The site on this target, a STAS domain-containing protein from Gammaproteobacteria, mixes greasy helix surfaces with polar side chains and exposed backbone. A binder must cover the former while satisfying any polar groups it buries. Here an 86-residue helical minibinder takes on that problem. All structures and binding effects are computed, not measured.

Target: MAKNSKKNKSTAQDITIDCGDLLDISMVNEINQKLKESLSAGRDISINISNIERIDTAGAQMLCAFYQDAKSKKIKCEWTPPSGIFSKSIEQLGLSEHLEIPATS

Starting binder: SIMEELKEKIKELIKTLKEQLKKSSDPKEVMKEFIKPATRLGLEFAKKSSNPLEILKLTNKFVDVYERGENSDPSEVVSKLEKLLQ

Each design adds edits to the working design, the best so far, and is compared with it. Residues belong to the binder unless assigned to the target.

## Design 1

T39 and L43 in helix 2 both touch target Q61, while K57 in helix 3 rests on target I25. Is T39F/L43Y/K57V likely to reinforce the interaction?

Result: No, it likely undermines it severely. No reliable complex emerges, perhaps because two aromatic rings crowd the space around target Q61.

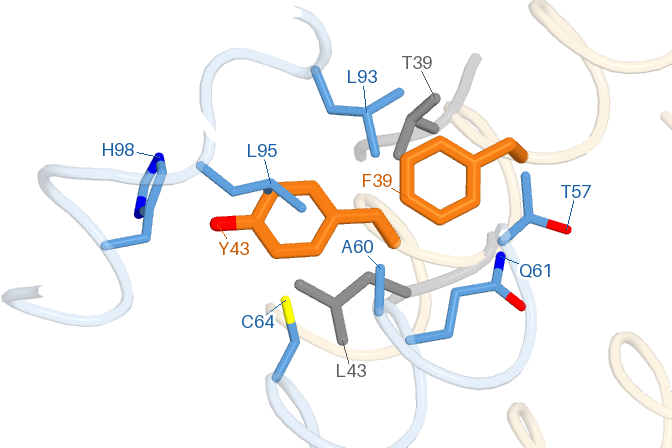
T39F/L43Y near target Q61, C64 and L95, with old side chains gray, new ones orange and target residues blue. Here and below, any dashes link polar atoms that lie close in one sampled model; some don't hold up in repeat predictions, and the text doesn't count them.

## Design 2

K36 lies against target G94, K47 hydrogen-bonds to target Q68, and L53 covers target I25. Would K36A/K47R/L53R be expected to mature affinity?

Result: No, predicted affinity erodes sharply. The binder has no dependable placement, so contacts cannot explain the loss.

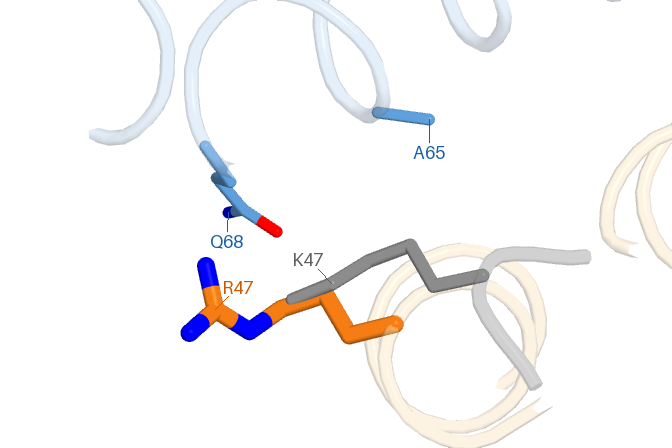
K47R beside target A65 and Q68.

## Design 3

L43 meets target Q61, C64 and A65, and L53 meets target I25. N60 hydrogen-bonds to target D56 and the backbone of target T57 and A58. Is L43H/L53V/N60F a weaker or stronger partner in the model?

Result: Weaker, it appears. The binder docks differently, with F60 against target V28, M62 and their neighbors. Losing the asparagine's hydrogen bonds may release the original orientation.

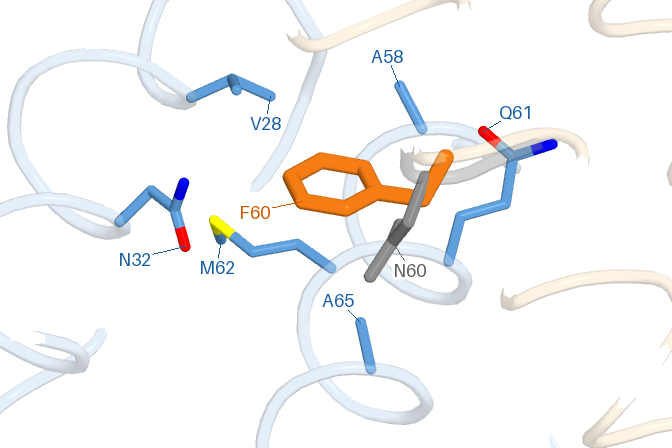
N60F near target V28, Q61 and M62, with the old binder overlaid on the new pose.

## Design 4

R40 leans on target H98, K47 bonds to target Q68, and N60 bonds around target T57. Is R40K/K47M/N60A predicted to bind worse?

Result: Yes, worse. K40 gains a salt bridge to target E97 and M47 touches target A65 and Q68. A60 stays close to target T57 and A58, but its methyl cannot hydrogen-bond, a plausible cost.

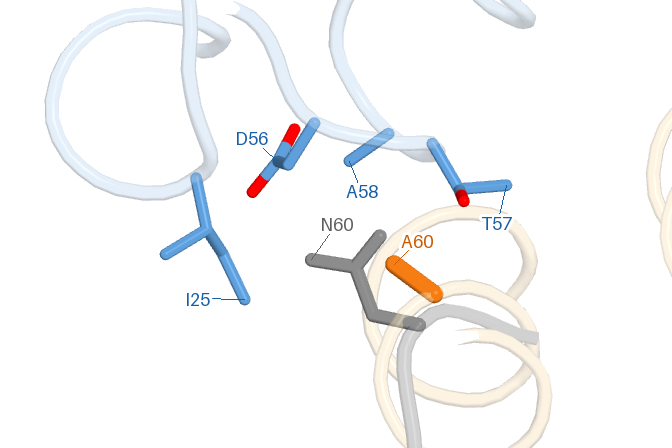
N60A beside target D56, T57 and A58.

## Design 5

R40 contacts target H98, E44 grazes target Q68, and T59 rests on target Q61. Does R40Q/E44Y/T59I improve or worsen predicted binding?

Result: It worsens it. Q40 and I59 only brush the target and Y44 finds no lasting partner, suggesting that packing is lost without replacement.

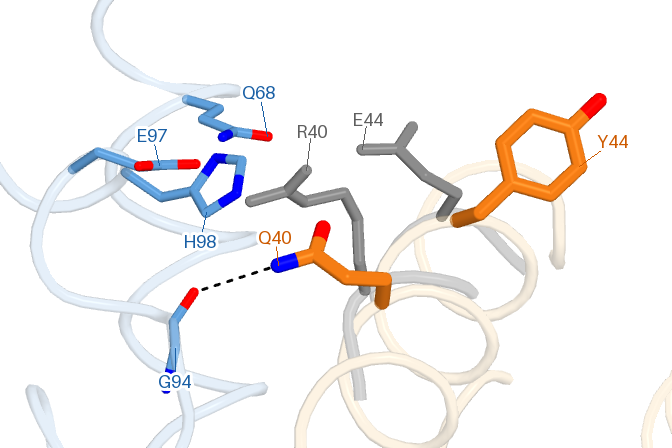
R40Q/E44Y near target Q68, G94 and H98.

## Design 6

G42 skims target Q61, K47 reaches target A65 and Q68, and L53 covers target I25. Following G42I/K47I/L53M, how does modelled binding compare?

Result: It is far worse, with no trustworthy pose. A branched side chain may not fit where glycine sat, though that edit is not tested alone.

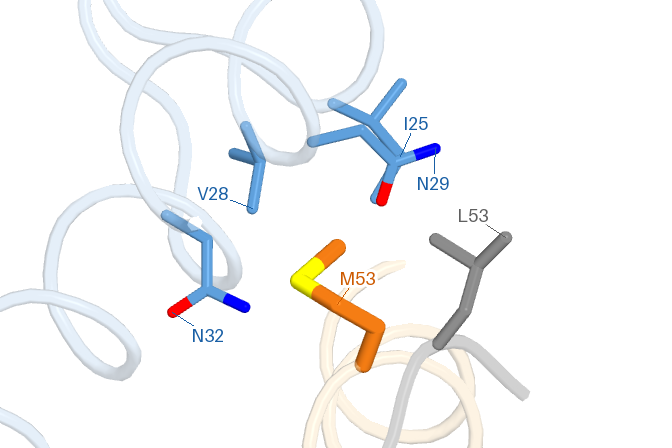
L53M near target I25, V28 and N32.

## Design 7

R40 touches target H98, L53 target I25, and L56 target A58 and Q61. Is R40I/L53Q/L56V likely to strengthen the interaction?

Result: No, it is likely left about as is, and the working design stays. Q53 hydrogen-bonds to target N32 and V56 adds target V28, while I40 makes only glancing contact and N60 loses its bonds to the target backbone. Gains and losses may cancel.

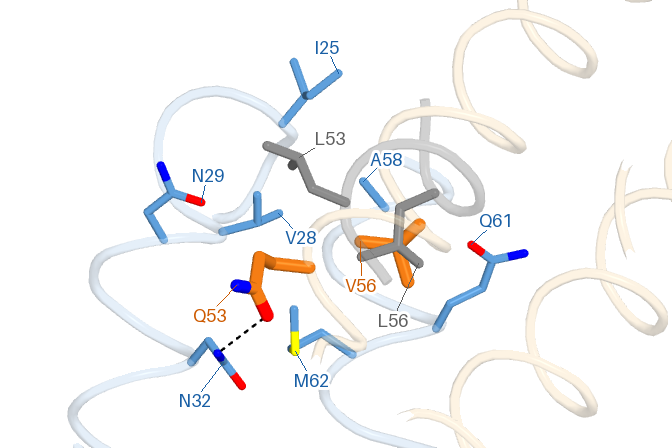
L56V/L53Q near target V28, N32, A58 and Q61.

## Design 8

Q20 and S72 make no steady target contact, whereas K47 bonds to target Q68. Would Q20K/K47L/S72D count as affinity-maturing in the model?

Result: No, predicted affinity erodes. L47 lies on target A65 and Q68 without the hydrogen bond, T39 leaves target L95, and K20 and D72 stay off the interface. No single cause stands out.

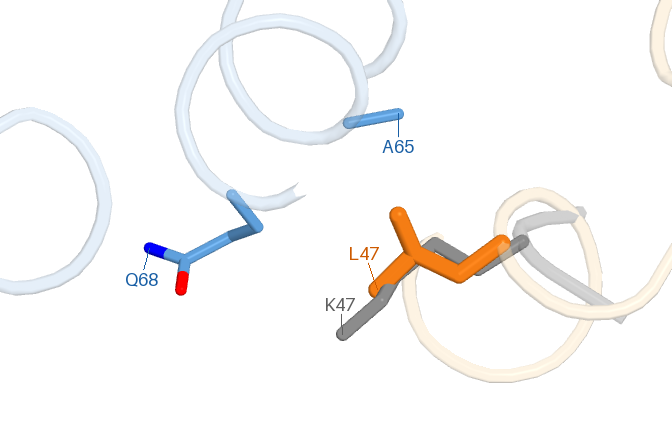
K47L beside target A65 and Q68.

## Design 9

R40 rests on target H98, E44 brushes target Q68, and K57 lies along target I25. Is R40Q/E44K/K57S a weaker or stronger predicted partner?

Result: Weaker, it appears. Q40 hydrogen-bonds to target H98 and the target G94 backbone, but K44 has no steady partner and S57 hardly reaches target I25. Lysine's long hydrocarbon stem may be useful cover there.

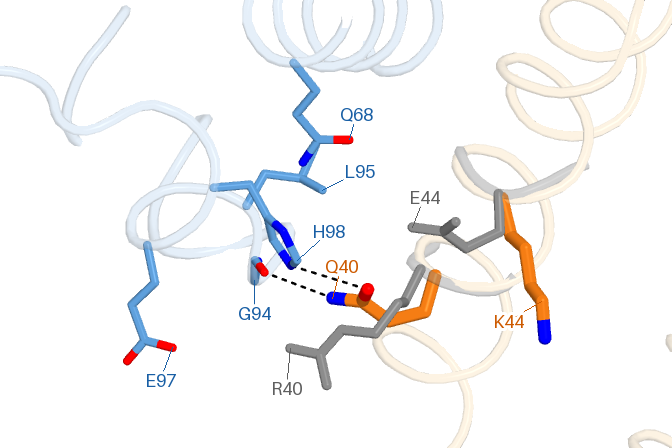
R40Q/E44K near target Q68, G94 and H98.

## Design 10

E44 grazes target Q68, K47 bonds to it, and L56 sits on target A58 and Q61. Is E44K/K47L/L56M predicted to bind worse?

Result: No, it is better, and becomes the working design. M56 contacts target Q61 and M62, L47 covers target A65 and Q68, and R40 gains a bond to the target G94 backbone. K44 stays free. Flexible, nonpolar methionine plausibly suits target M62. The other two edits also occur in losing designs, which points toward L56M without isolating it.

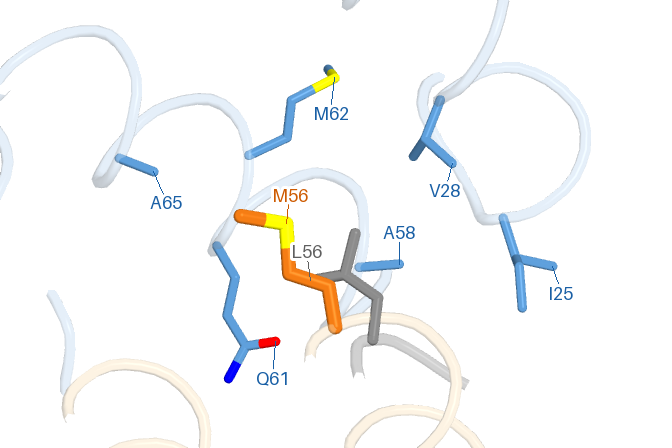
L56M near target A58, Q61 and M62.

## Design 11

K36 now forms a salt bridge with target E91, R40 bonds to the target G94 backbone, and M56 touches target Q61 and M62. Does K36R/R40N/M56Q improve or worsen modelled binding?

Result: It worsens it greatly. R36 bonds to the target E91 backbone instead, N40 bonds to target G94 and H98, and Q56 touches only target A58. New hydrogen bonds apparently cannot repay the lost salt bridge and nonpolar packing.

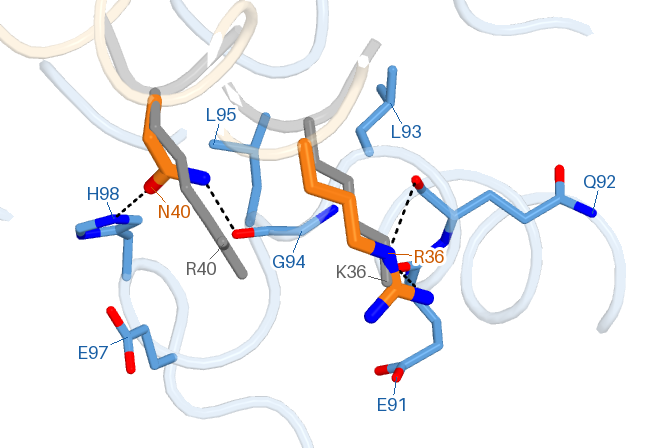
K36R/R40N near target E91, G94 and H98.

## Design 12

T39 contacts target T57, L93 and L95, M56 target Q61 and M62, and V63 target T57. After T39P/M56F/V63L, how does predicted binding compare?

Result: It is worse. F56 adds target A58 and A65 and L63 keeps target T57, but P39 loses target L93 and K36 slips off target Q92 and G94. Proline may distort helix 2.

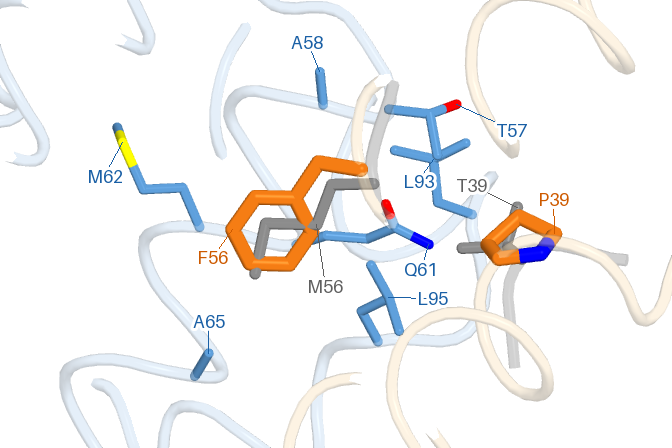
T39P/M56F near target Q61, M62, L93 and L95.

## Design 13

K36 pairs with target E91, G42 skims target Q61, and L53 here touches target N32. Is K36E/G42Q/L53I likely to reinforce the interaction?

Result: No, it likely undermines it badly, leaving no credible pose. E36 could repel target E91, and glutamine may crowd the glycine's place.

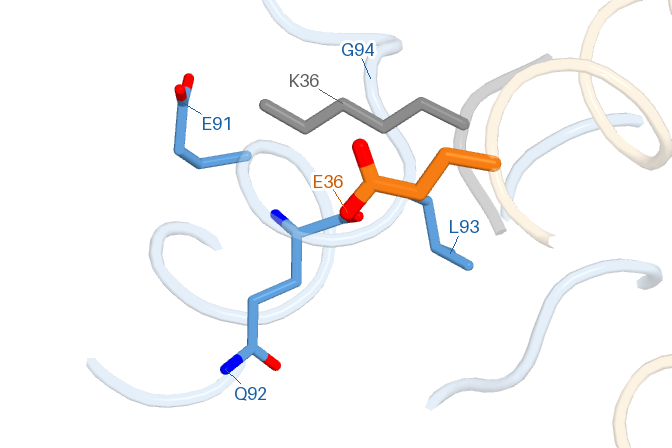
K36E near target E91 and G94, with the variant overlaid on the earlier pose.

## Design 14

K44 and V78 lack steady target contacts, while K57 covers target I25. Would K44E/K57S/V78I be expected to mature affinity?

Result: No, predicted affinity declines. E44 and I78 remain off the interface, and S57 again only grazes target I25, supporting a need for length there.

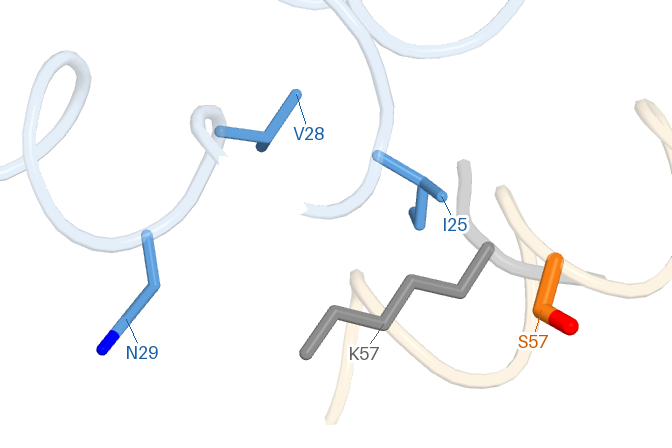
K57S near target I25, V28 and N29.

## Design 15

R40 contacts target G94, L47 target A65 and Q68, and K57 target I25. Is R40N/L47Y/K57H a weaker or stronger partner in the model?

Result: Much weaker, it appears. The edited positions keep those partners, and N40 and Y47 both hydrogen-bond to target H98. K36 loses target Q92 and T39 loses target L95, but the contacts hardly explain so large a drop.

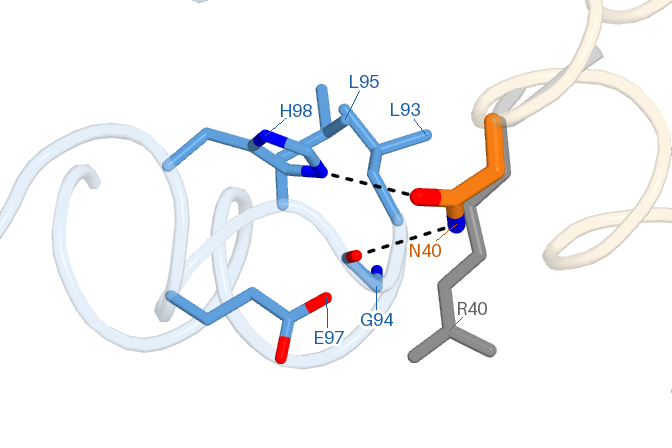
R40N near target G94, E97 and H98.

## Design 16

K28 is off the interface, M56 lies on target Q61 and M62, and K57 on target I25. Is K28E/M56K/K57S predicted to bind worse?

Result: Yes, far worse. E28 stays clear, K56 trades target M62 for A58, and S57 scarcely meets target I25. A charge probably suits this nonpolar patch poorly.

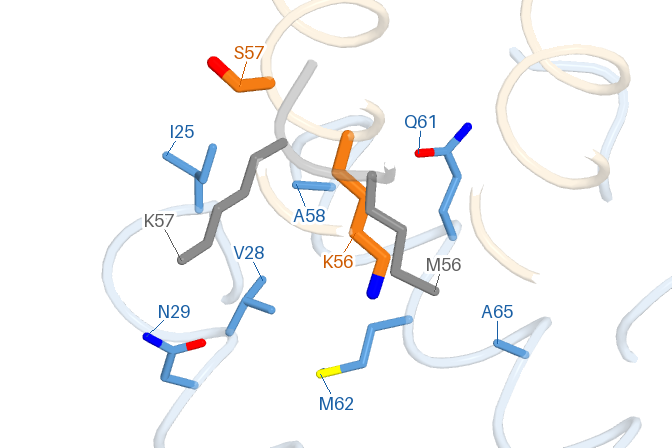
M56K/K57S near target I25, A58, Q61 and M62.

## Design 17

I2 in helix 1, and P37 and A46 in helix 2, have no steady target contact. Does I2F/P37V/A46V improve or worsen predicted binding?

Result: It improves it, and this becomes the working design. Only V46 reaches the target, brushing its Q61 and A65. R40 regains target H98, L53 regains target I25, and M56 shifts from target Q61 to A58. The benefit may be indirect, perhaps a steadier helix without proline or a better-filled binder core.

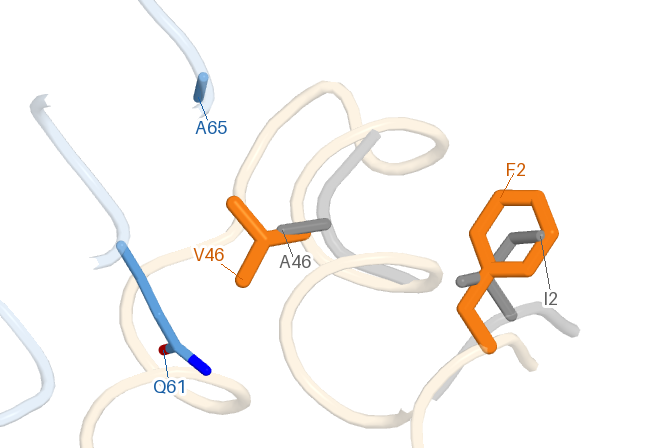
A46V/I2F, with target Q61 and A65 shown.

## Design 18

L43 rests on target Q61, C64 and H98, L47 on target A65 and Q68, and N60 bonds to target D56, T57 and A58. Following L43A/L47I/N60S, how does modelled binding compare?

Result: It is far worse. A43 loses target H98, I47 swaps target Q68 for D69, and S60 makes none of the asparagine's bonds. Alanine and serine are probably too short.

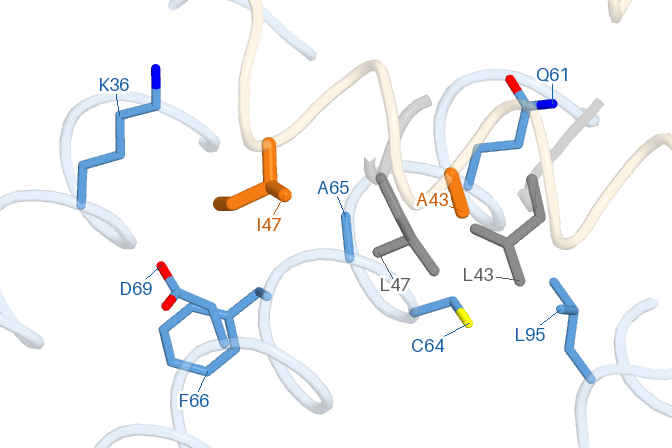
L43A/L47I near target Q61, C64, A65 and D69.

## Design 19

I35 grazes target Q92, L53 covers target I25, and M56 meets target A58 and M62. Is I35W/L53I/M56Q likely to reinforce the interaction?

Result: No, it likely weakens it greatly. W35 has no lasting contact, I53 only skims target I25 and N29, and Q56 again loses target M62, suggesting that a polar amide is a poor substitute for methionine.

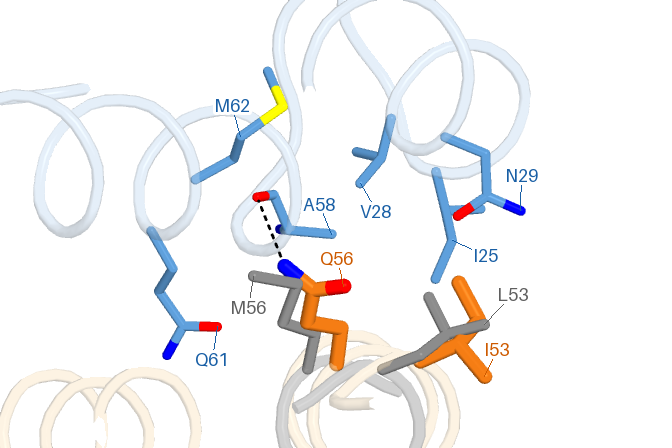
M56Q/L53I near target I25, A58 and M62.

## What the predictions favor

The best binder overall is design 17, which carries E44K/K47L/L56M and I2F/P37V/A46V. It has a confidently modelled interface and is predicted to bind far better than the start.

Final binder: SFMEELKEKIKELIKTLKEQLKKSSDPKEVMKEFIKVATRLGLKFVLKSSNPLEIMKLTNKFVDVYERGENSDPSEVVSKLEKLLQ

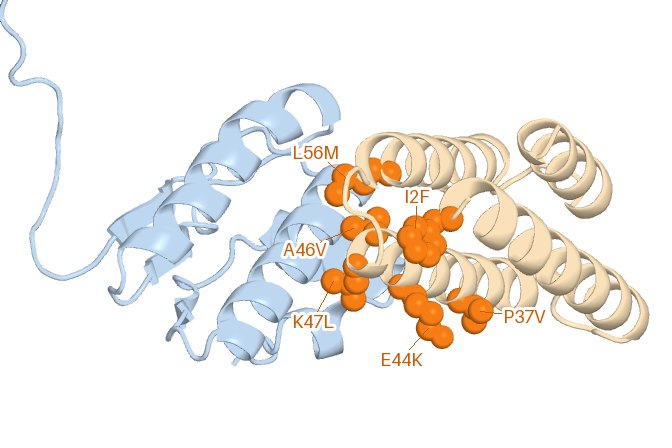
The final complex, with the target pale blue, the binder pale orange and side chains that differ from the start as orange spheres.

Because edits come in groups, these preferences are inferences. On helix 3, the predictions favor asparagine at 60 for hydrogen bonds to target D56 and the adjoining backbone, and flexible, nonpolar methionine at 56 against target A58 and M62. L53 and the long stem of K57 cover target I25, although glutamine at 53 is tolerated in one combination. T59 and V63 sit against target T57.

On helix 2, they favor lysine at 36 near target E91 to G94, a compact threonine at 39 by target Q61, L93 and L95, and arginine at 40 reaching target G94 and H98. Leucines at 43 and 47 cover target C64, A65 and Q68, and valines at 37 and 46 accompany a gain with little direct contact.

The predictions discourage rings at 39 and 43, bulk at 42, negative charge at 36, polar or charged groups at 56, and shortening 57 or 60. Extra hydrogen bonds seem a poor trade when close nonpolar packing is lost.